Changing a nanobody against an archaeal phosphotyrosine protein phosphatase

The starting design is a nanobody (VHH) of 112 residues, modelled against a phosphotyrosine protein phosphatase from Archaea.

Target sequence: MKKKNVLFVCTGNINRSKTAEELFKEWERLKVKSAGIYWAAKTPLSRELIDWADIIFVMEELHNNYIANWFPDALGKVVILGIEDVYITNDPRLITILKKNVIPYLKRLLKK

Starting nanobody: EVQLVESGGGLVQAGGSLRLSCVASGIKYGLINMAWYRQPPGNERDWVATINRSVIAYADSVKGRFTVSRDNAKNTLYLQMNSLEPEDTATYYCWDVRNLIWGQGTLVTVSS

Folding the sequences together gives this model.
């Protein structure tokens, strides 16, 4: 079975998107990466990552707007989670929100 | 349970106009994140336009000629296609990002 490529995007690629990557990388049928829109992010968002992804989860509207400006062809695979920048990495509250909002999309994605 | 049904395709001469509709059923939260794609004969499916939350974006090849809109009261997504060219010939699909569902497609043929 071919794996599905999932990309998580926030600003700095430190807390929200990194937590999401670590949380979902254990799913056997997924390849999971994360990136940030900030120029000095640990992994900056790139055309390569955009094209690699089957689905892109962004944390807030501003990340969607960034993609609309620089990679508008990817908008058809962008999901906005609405998760504010108020959590540190692996915060249990953040993990709960990510599971609630992301898992339904992953189940639909994996049904083919 | 979500279904998307496109309509409005047909044969039109170059320079003509068509309006495509995509009617959604089983949608709980309205048409939040929607896109139009097209598949020219013998080619892969190409992105045409996206409408999500606060962003409307178009592929360069259709900018100024195509307009996407939605009517959430009728659960209908529209694509107004003006100044059609033979290169616009394709099967047009609507795509619901939240539900990860394609419609069945509607064929548009533009003759010279």
């Amino acid at each position: 079975m071919k794996k599905k490529n999932v990309l998580f995007v926030c600003t700095g690629n430190i807390n929200r998107s990194k937590t999401a990557e670590e949380l979902f990388k254990e799913w056997e049928r997924l390849k999971v990466k994360s990136a940030g829109i900030y120029w000095a992010a640990k992994t900056p968002l790139s055309r390569e990552l955009i094209d690699w992804a089957d689905i892109i989860f962004v944390m807030e509207e501003l990340h969607n707007n960034y993609i609309a400006n620089w990679f508008p062809d990817a908008l058809g695979k962008v999901v906005i989670l609405g998760i504010e920048d108020v959590y540190i990495t692996n915060d249990p509250r953040l993990i709960t929100i990510l599971k609630k909002n992301v898992i339904p999309y992953l189940k639909r994605l994996l049904k083919k | 349970e979500v279904q998307l049904v496109e309509s409005g395709g047909g044969l039109v001469q170059a320079g003509g106009s068509l309006r495509l509709s995509c009617v959604a059923s089983g949608i709980k939260y309205g048409l939040i994140n929607m896109a139009w794609y097209r598949q020219p004969p013998g080619n892969e499916r190409d992105w045409v336009a996206t409408i999500n939350r606060s962003v409307i974006a178009y592929a360069d090849s259709v900018k100024g000629r195509f307009t996407v809109s939605r009517d959430n009261a009728k659960n209908t997504l529209y694509l107004q296609m003006n100044s059609l060219e033979p290169e616009d010939t394709a099967t047009y699909y609507c795509w619901d990002v939240r539900n990860l569902i394609w419609g069945q497609g509607t064929l548009v043929t533009v003759s010279s």

Residues are numbered sequentially along each chain, not by an antibody scheme. Every structure and outcome here reflects how a predictive model sees the interface, and none comes from an experiment.

From the nanobody's CDR2, Arg53 forms a salt bridge and Ser54 a hydrogen bond with target Glu61, while Thr50 rests on target Leu75 and Val55 on target Ala68. Framework Trp47 covers target Pro72 and Asp73. In CDR3, Trp95 and Val97 lie against Gly76 in a target loop, with Trp95 hydrogen bonding to its backbone. Binder Arg98 and Leu100 meet the target helix that carries Tyr105, Arg108 and Leu109. Each mutant is made from the template, the best design so far, beginning with this one.

1. Asn52Ser, in CDR2, lowers predicted affinity. The asparagine only grazes target Asn64, yet with serine the model finds no reliable placement for the nanobody. A shorter side chain may fall out of reach of a polar partner, although so faint a contact hardly explains the loss.

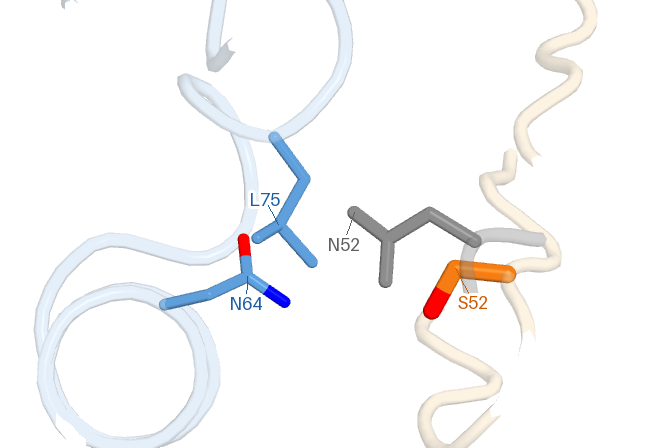
Asn52Ser near target Asn64 and Leu75, with the old side chain in gray, the new one in orange and target residues in blue. Here and below, any dashes link polar atoms that lie close in one sampled model; some don't hold up in repeat predictions, and the text doesn't count them.

2. With Ala57Met, also in CDR2, the modelled interaction gets weaker. Alanine sits at the edge of contact with target Pro72 and Leu75, and the mutant's position is uncertain. Methionine suits such nonpolar neighbours chemically, so its length may be the difficulty.

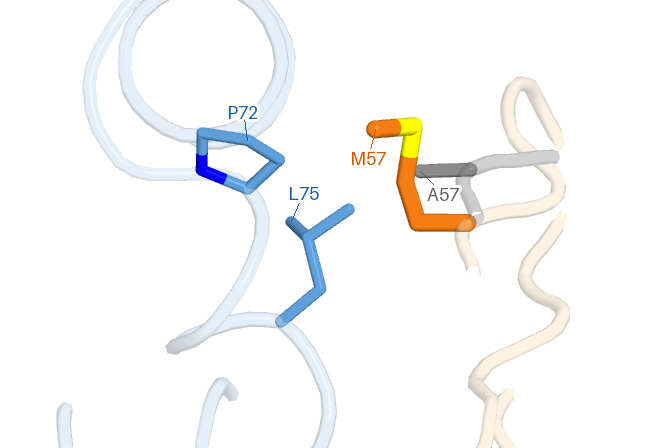
Ala57Met beside target Pro72 and Leu75.

3. Ser54Asn makes the nanobody less likely to bind, by the model. Serine hydrogen bonds to target Glu61. An amide could do the same in principle, but no convincing complex emerges, which suggests there is little room for the larger group.

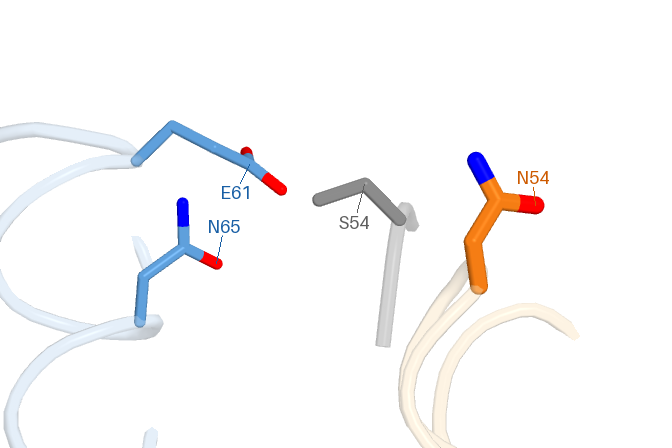
Ser54Asn with target Glu61 and Asn65.

4. Computed binding goes down with Ser54Asp. The hydroxyl that bonds to target Glu61 gives way to a carboxylate, and the model cannot settle on an arrangement. Repulsion between the acidic side chains probably adds to the cost of extra bulk.

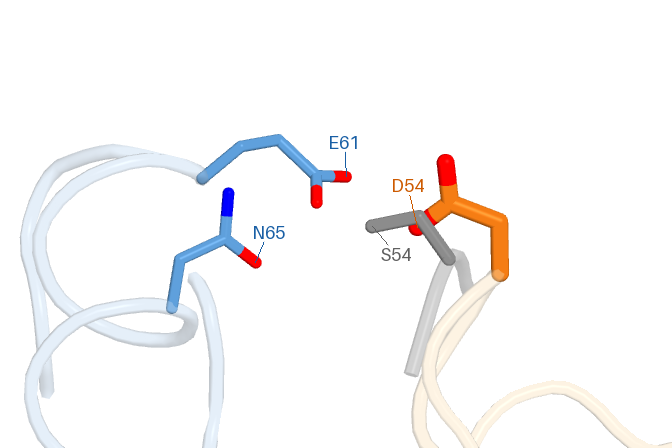
Ser54Asp laid onto the template's pose, beside target Glu61 and Asn65.

5. Thr50Phe, in CDR2, weakens the modelled interaction. Threonine fits against target Leu75, whereas the phenylalanine mutant has no dependable fit. Leucine is normally a good partner for an aromatic ring, but this space may be too tight for one.

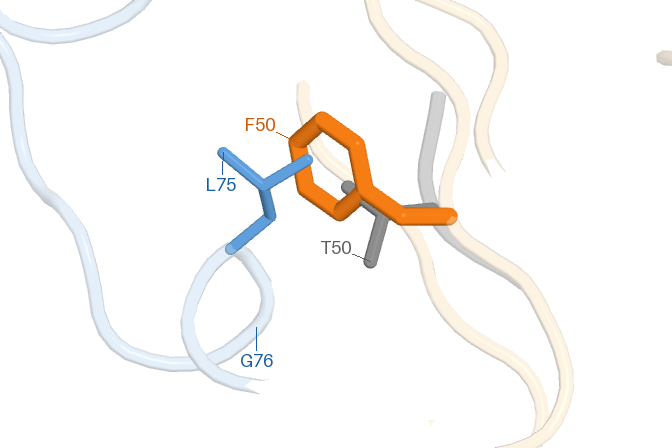
Thr50Phe next to target Leu75 and Gly76.

6. Thr50Val leaves predicted affinity about where it was. Valine has nearly the shape of threonine and leans on target Leu75 in the same way, so compact shape appears to matter more than the hydroxyl in this template. Thr50 stays.

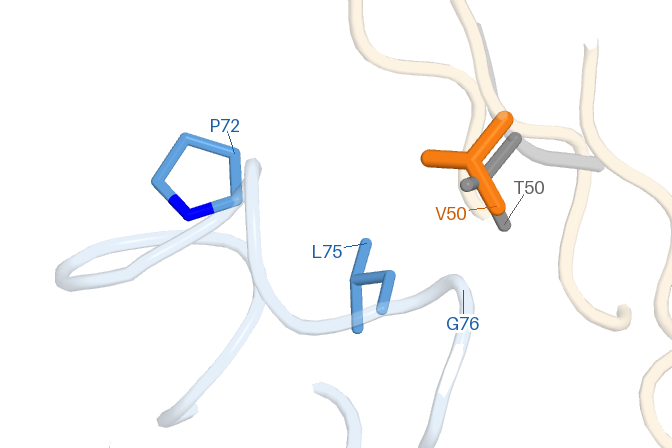
Thr50Val among target Pro72, Leu75 and Gly76.

7. With Val97Asn, in CDR3, computed binding holds about level. Asparagine keeps valine's contact with target Gly76, reaches Lys77 and hydrogen bonds to the target backbone at Gly76 and Val78. Elsewhere, binder Val55 loses its packing against target Ala68, perhaps cancelling the gain. The change is not carried forward.

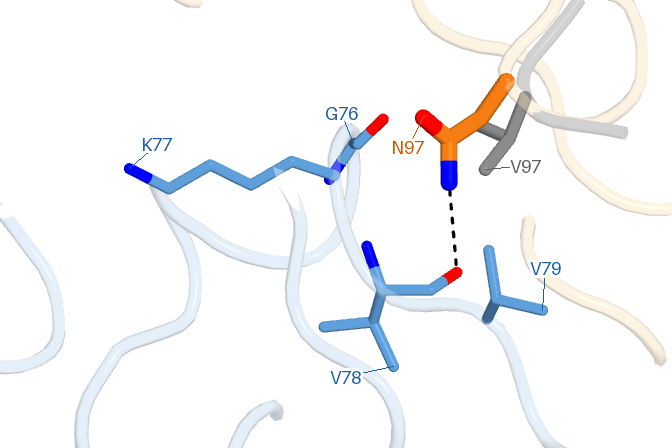
Val97Asn along target Gly76, Lys77, Val78 and Val79.

8. Predicted affinity is lower for Val55Ser, in CDR2. Valine offers a nonpolar surface to target Ala68, and with serine the complex is poorly defined. A small polar group presumably cannot replace that packing. The starting design is still the template.

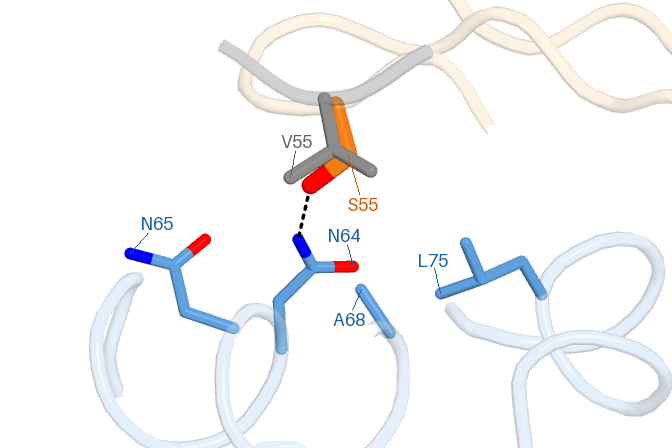
Val55Ser with target Asn64, Asn65, Ala68 and Leu75.

9. Leu100Phe, in CDR3, makes the modelled interaction stronger. Leucine touches target Arg108 and Leu109, and phenylalanine keeps these while extending to target Ile55 and Tyr105. The broad ring seems to cover this largely hydrophobic patch more fully. This mutant becomes the template.

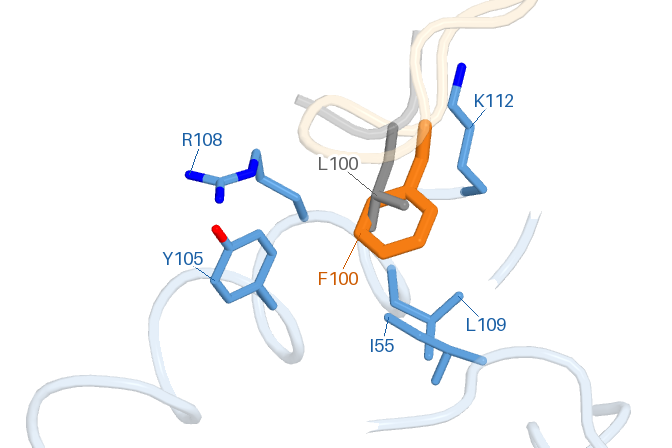
Leu100Phe among target Ile55, Tyr105, Arg108, Leu109 and Lys112.

10. Asn52Ser, now made alongside binder Phe100, sends computed binding sharply down. In this template the asparagine hydrogen bonds to target Asn64, and serine again leaves the nanobody without a clear placement. The likely reason is that the bond needs the reach of the amide.

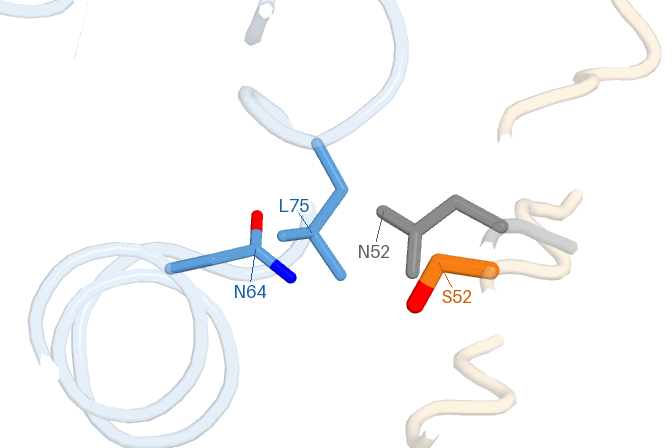
Asn52Ser beside target Asn64 and Leu75.

11. The Ala57Ser mutant is far less likely to bind, by the model. Alanine merely brushes target Pro72 and Leu75, yet adding a hydroxyl leaves no trustworthy complex. Taken with the methionine result, this hints at a need to be both small and nonpolar, though the contacts do not explain so large a drop.

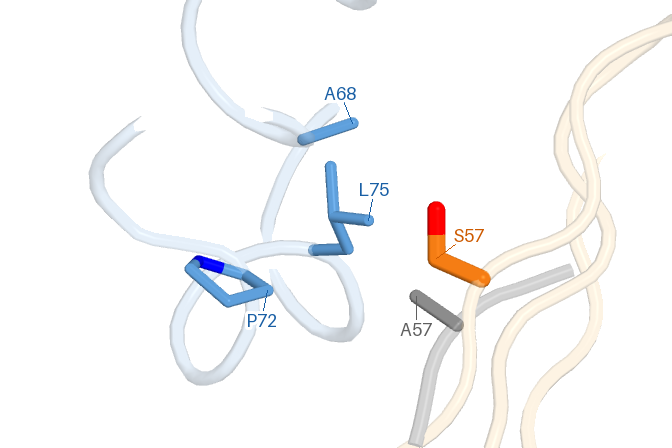
Ala57Ser near target Ala68, Pro72 and Leu75.

12. Val55Phe gives much lower predicted affinity. Valine sits against target Ala68, and the model cannot place the mutant with any certainty. Since serine also fares badly, the site seems to call for moderate size as well as nonpolar character.

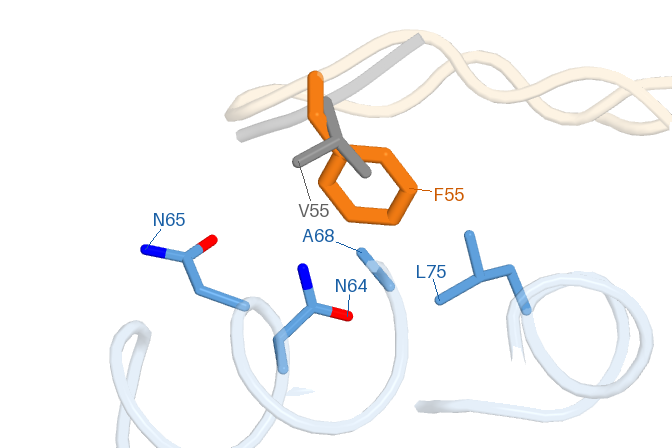
Val55Phe facing target Asn64, Asn65, Ala68 and Leu75.

13. With Phe100Glu, the modelled interaction gets far weaker. The ring that spans target Ile55, Tyr105, Arg108 and Leu109 is gone, and so is any well-defined complex. Glutamate might pair with the arginine, but that apparently cannot repay the cost of putting a charge on a hydrophobic patch.

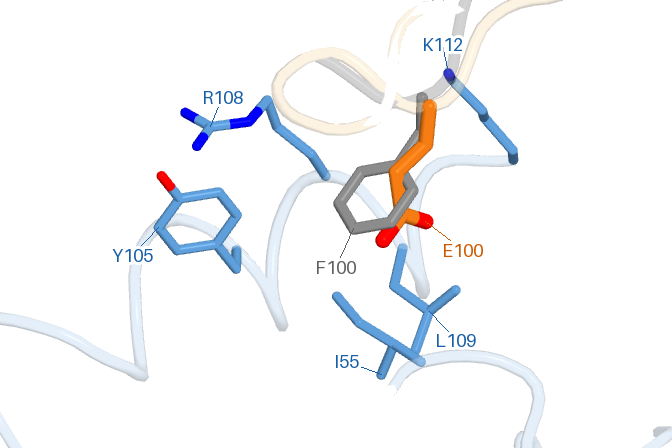
Phe100Glu with target Ile55, Tyr105, Arg108, Leu109 and Lys112.

14. Computed binding falls steeply with Trp95Tyr, in CDR3. Tryptophan lies on target Gly76 and hydrogen bonds to its backbone, while tyrosine yields no reliable arrangement. Tyrosine is also aromatic and can donate a hydrogen bond, but its donor sits elsewhere, so geometry probably matters here.

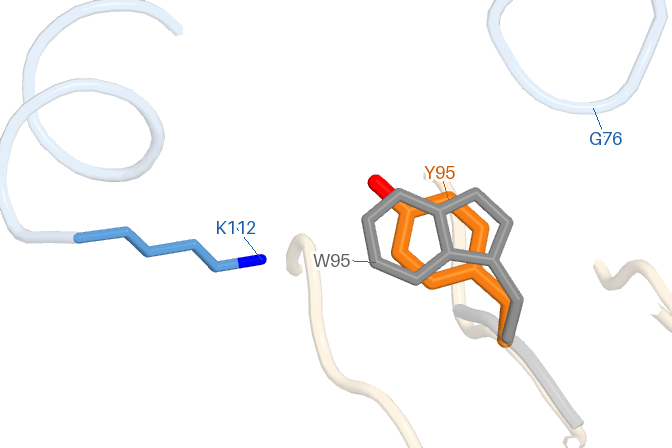
Trp95Tyr near target Gly76 and Lys112.

15. Val97Asn, this time on the Phe100 template, makes predicted affinity much higher. Asparagine retains valine's packing against target Gly76 and Lys77 and adds hydrogen bonds to the target backbone at Gly76 and Val78, a natural partner for an amide. Binder Thr50 also gains a bond to the backbone of target Gly76. In exchange, binder Val55 and Trp95 lose their packing on target Ala68 and Gly76 respectively, and binder Arg98 comes close to the like-charged target Arg108. The same change was neutral with Leu100, so Phe100 may seat CDR3 in a way that lets these bonds count. This mutant is the new template.

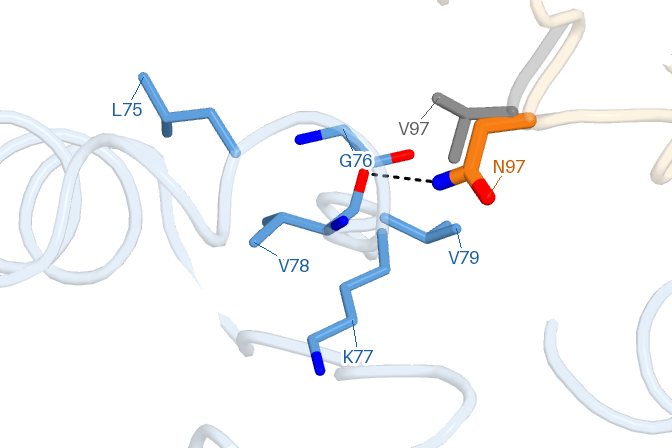
Val97Asn beside target Leu75, Gly76, Lys77, Val78 and Val79.

16. Val55Pro leaves the nanobody much less likely to bind, by the model. Valine now only skims target Asn64, Asn65 and Leu75, so lost contacts say little about why the mutant cannot be placed. Proline restricts the backbone and may distort the CDR2 turn.

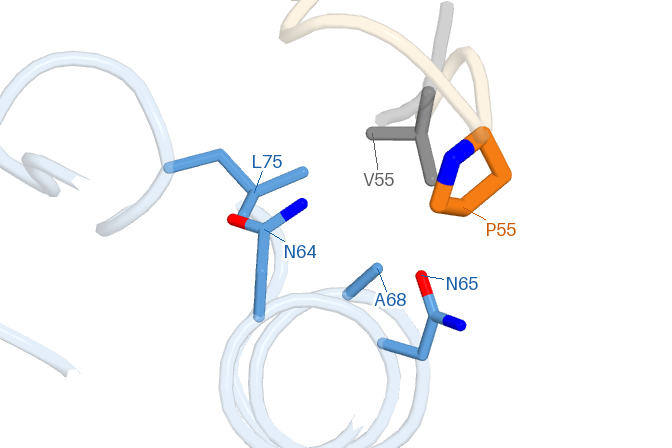
Val55Pro near target Asn64, Asn65, Ala68 and Leu75.

17. Asn99Phe, in CDR3, makes little difference to computed binding. The ring lies against target Arg108, which asparagine scarcely reaches, and binder Arg98 no longer crowds that same positive residue. Both look helpful, so the contacts leave the flat result unexplained. The template keeps Asn99.

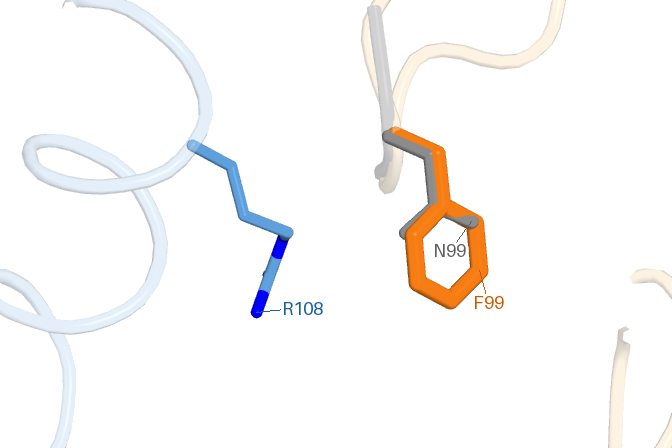
Asn99Phe next to target Arg108.

18. With Ser54Ala, computed binding goes up. In this template serine rests on target Glu61 and hydrogen bonds to target Asn64 and Asn65, and alanine keeps only the Glu61 contact. Losing bonds does not explain a gain, but they may not have repaid the cost of taking the hydroxyl out of water. Alanine is also small, unlike the asparagine and aspartate tried here. The change is kept.

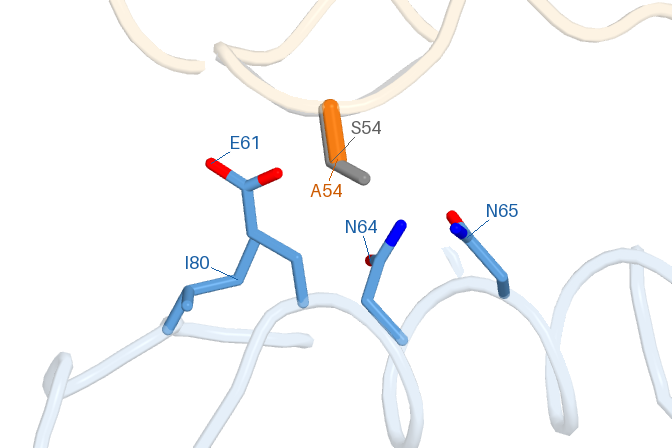
Ser54Ala with target Glu61, Asn64, Asn65 and Ile80.

The best design overall is Ser54Ala+Val97Asn+Leu100Phe, with a confidently modelled interface and far higher predicted affinity than the start.

Final nanobody: EVQLVESGGGLVQAGGSLRLSCVASGIKYGLINMAWYRQPPGNERDWVATINRAVIAYADSVKGRFTVSRDNAKNTLYLQMNSLEPEDTATYYCWDNRNFIWGQGTLVTVSS

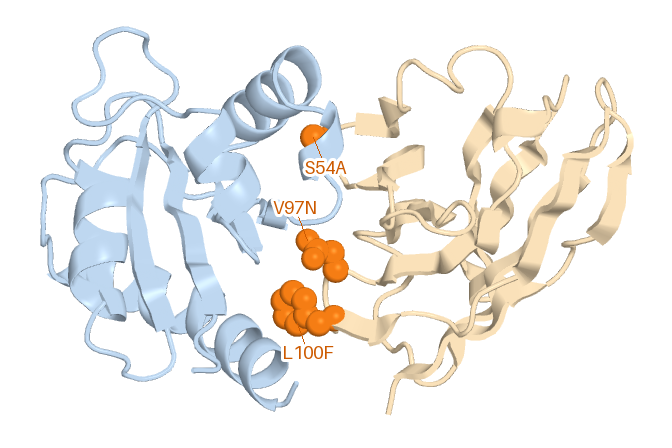
The whole final complex, with the target in pale blue, the binder in pale orange and the side chains that differ from the start as orange spheres.

Against this target, the predictions favor a CDR3 that combines hydrophobic coverage with hydrogen bonds to backbone. An aromatic Phe100 covers target Ile55, Tyr105, Arg108, Leu109 and Lys112, with binder Arg98 alongside on Tyr105 and Arg108. With that ring present, asparagine is preferred at binder position 97, where it joins Asn33, Thr50 and Trp95 in bonding to the target backbone at Gly76 or Val78.

In CDR2, the predictions favor the amide of Asn52 for target Asn64, and compact side chains around it: threonine at 50, alanine at 54 and 57, and valine at 55. Binder Arg53 keeps its salt bridge to target Glu61, and framework Trp47 covers target Pro72, Asp73 and Leu75, although neither is varied. The binder changes the model disfavors are added bulk at 50, 54, 55 or 57, negative charge at 54 or 100, serine at 52, 55 or 57, proline at 55 and tyrosine at 95.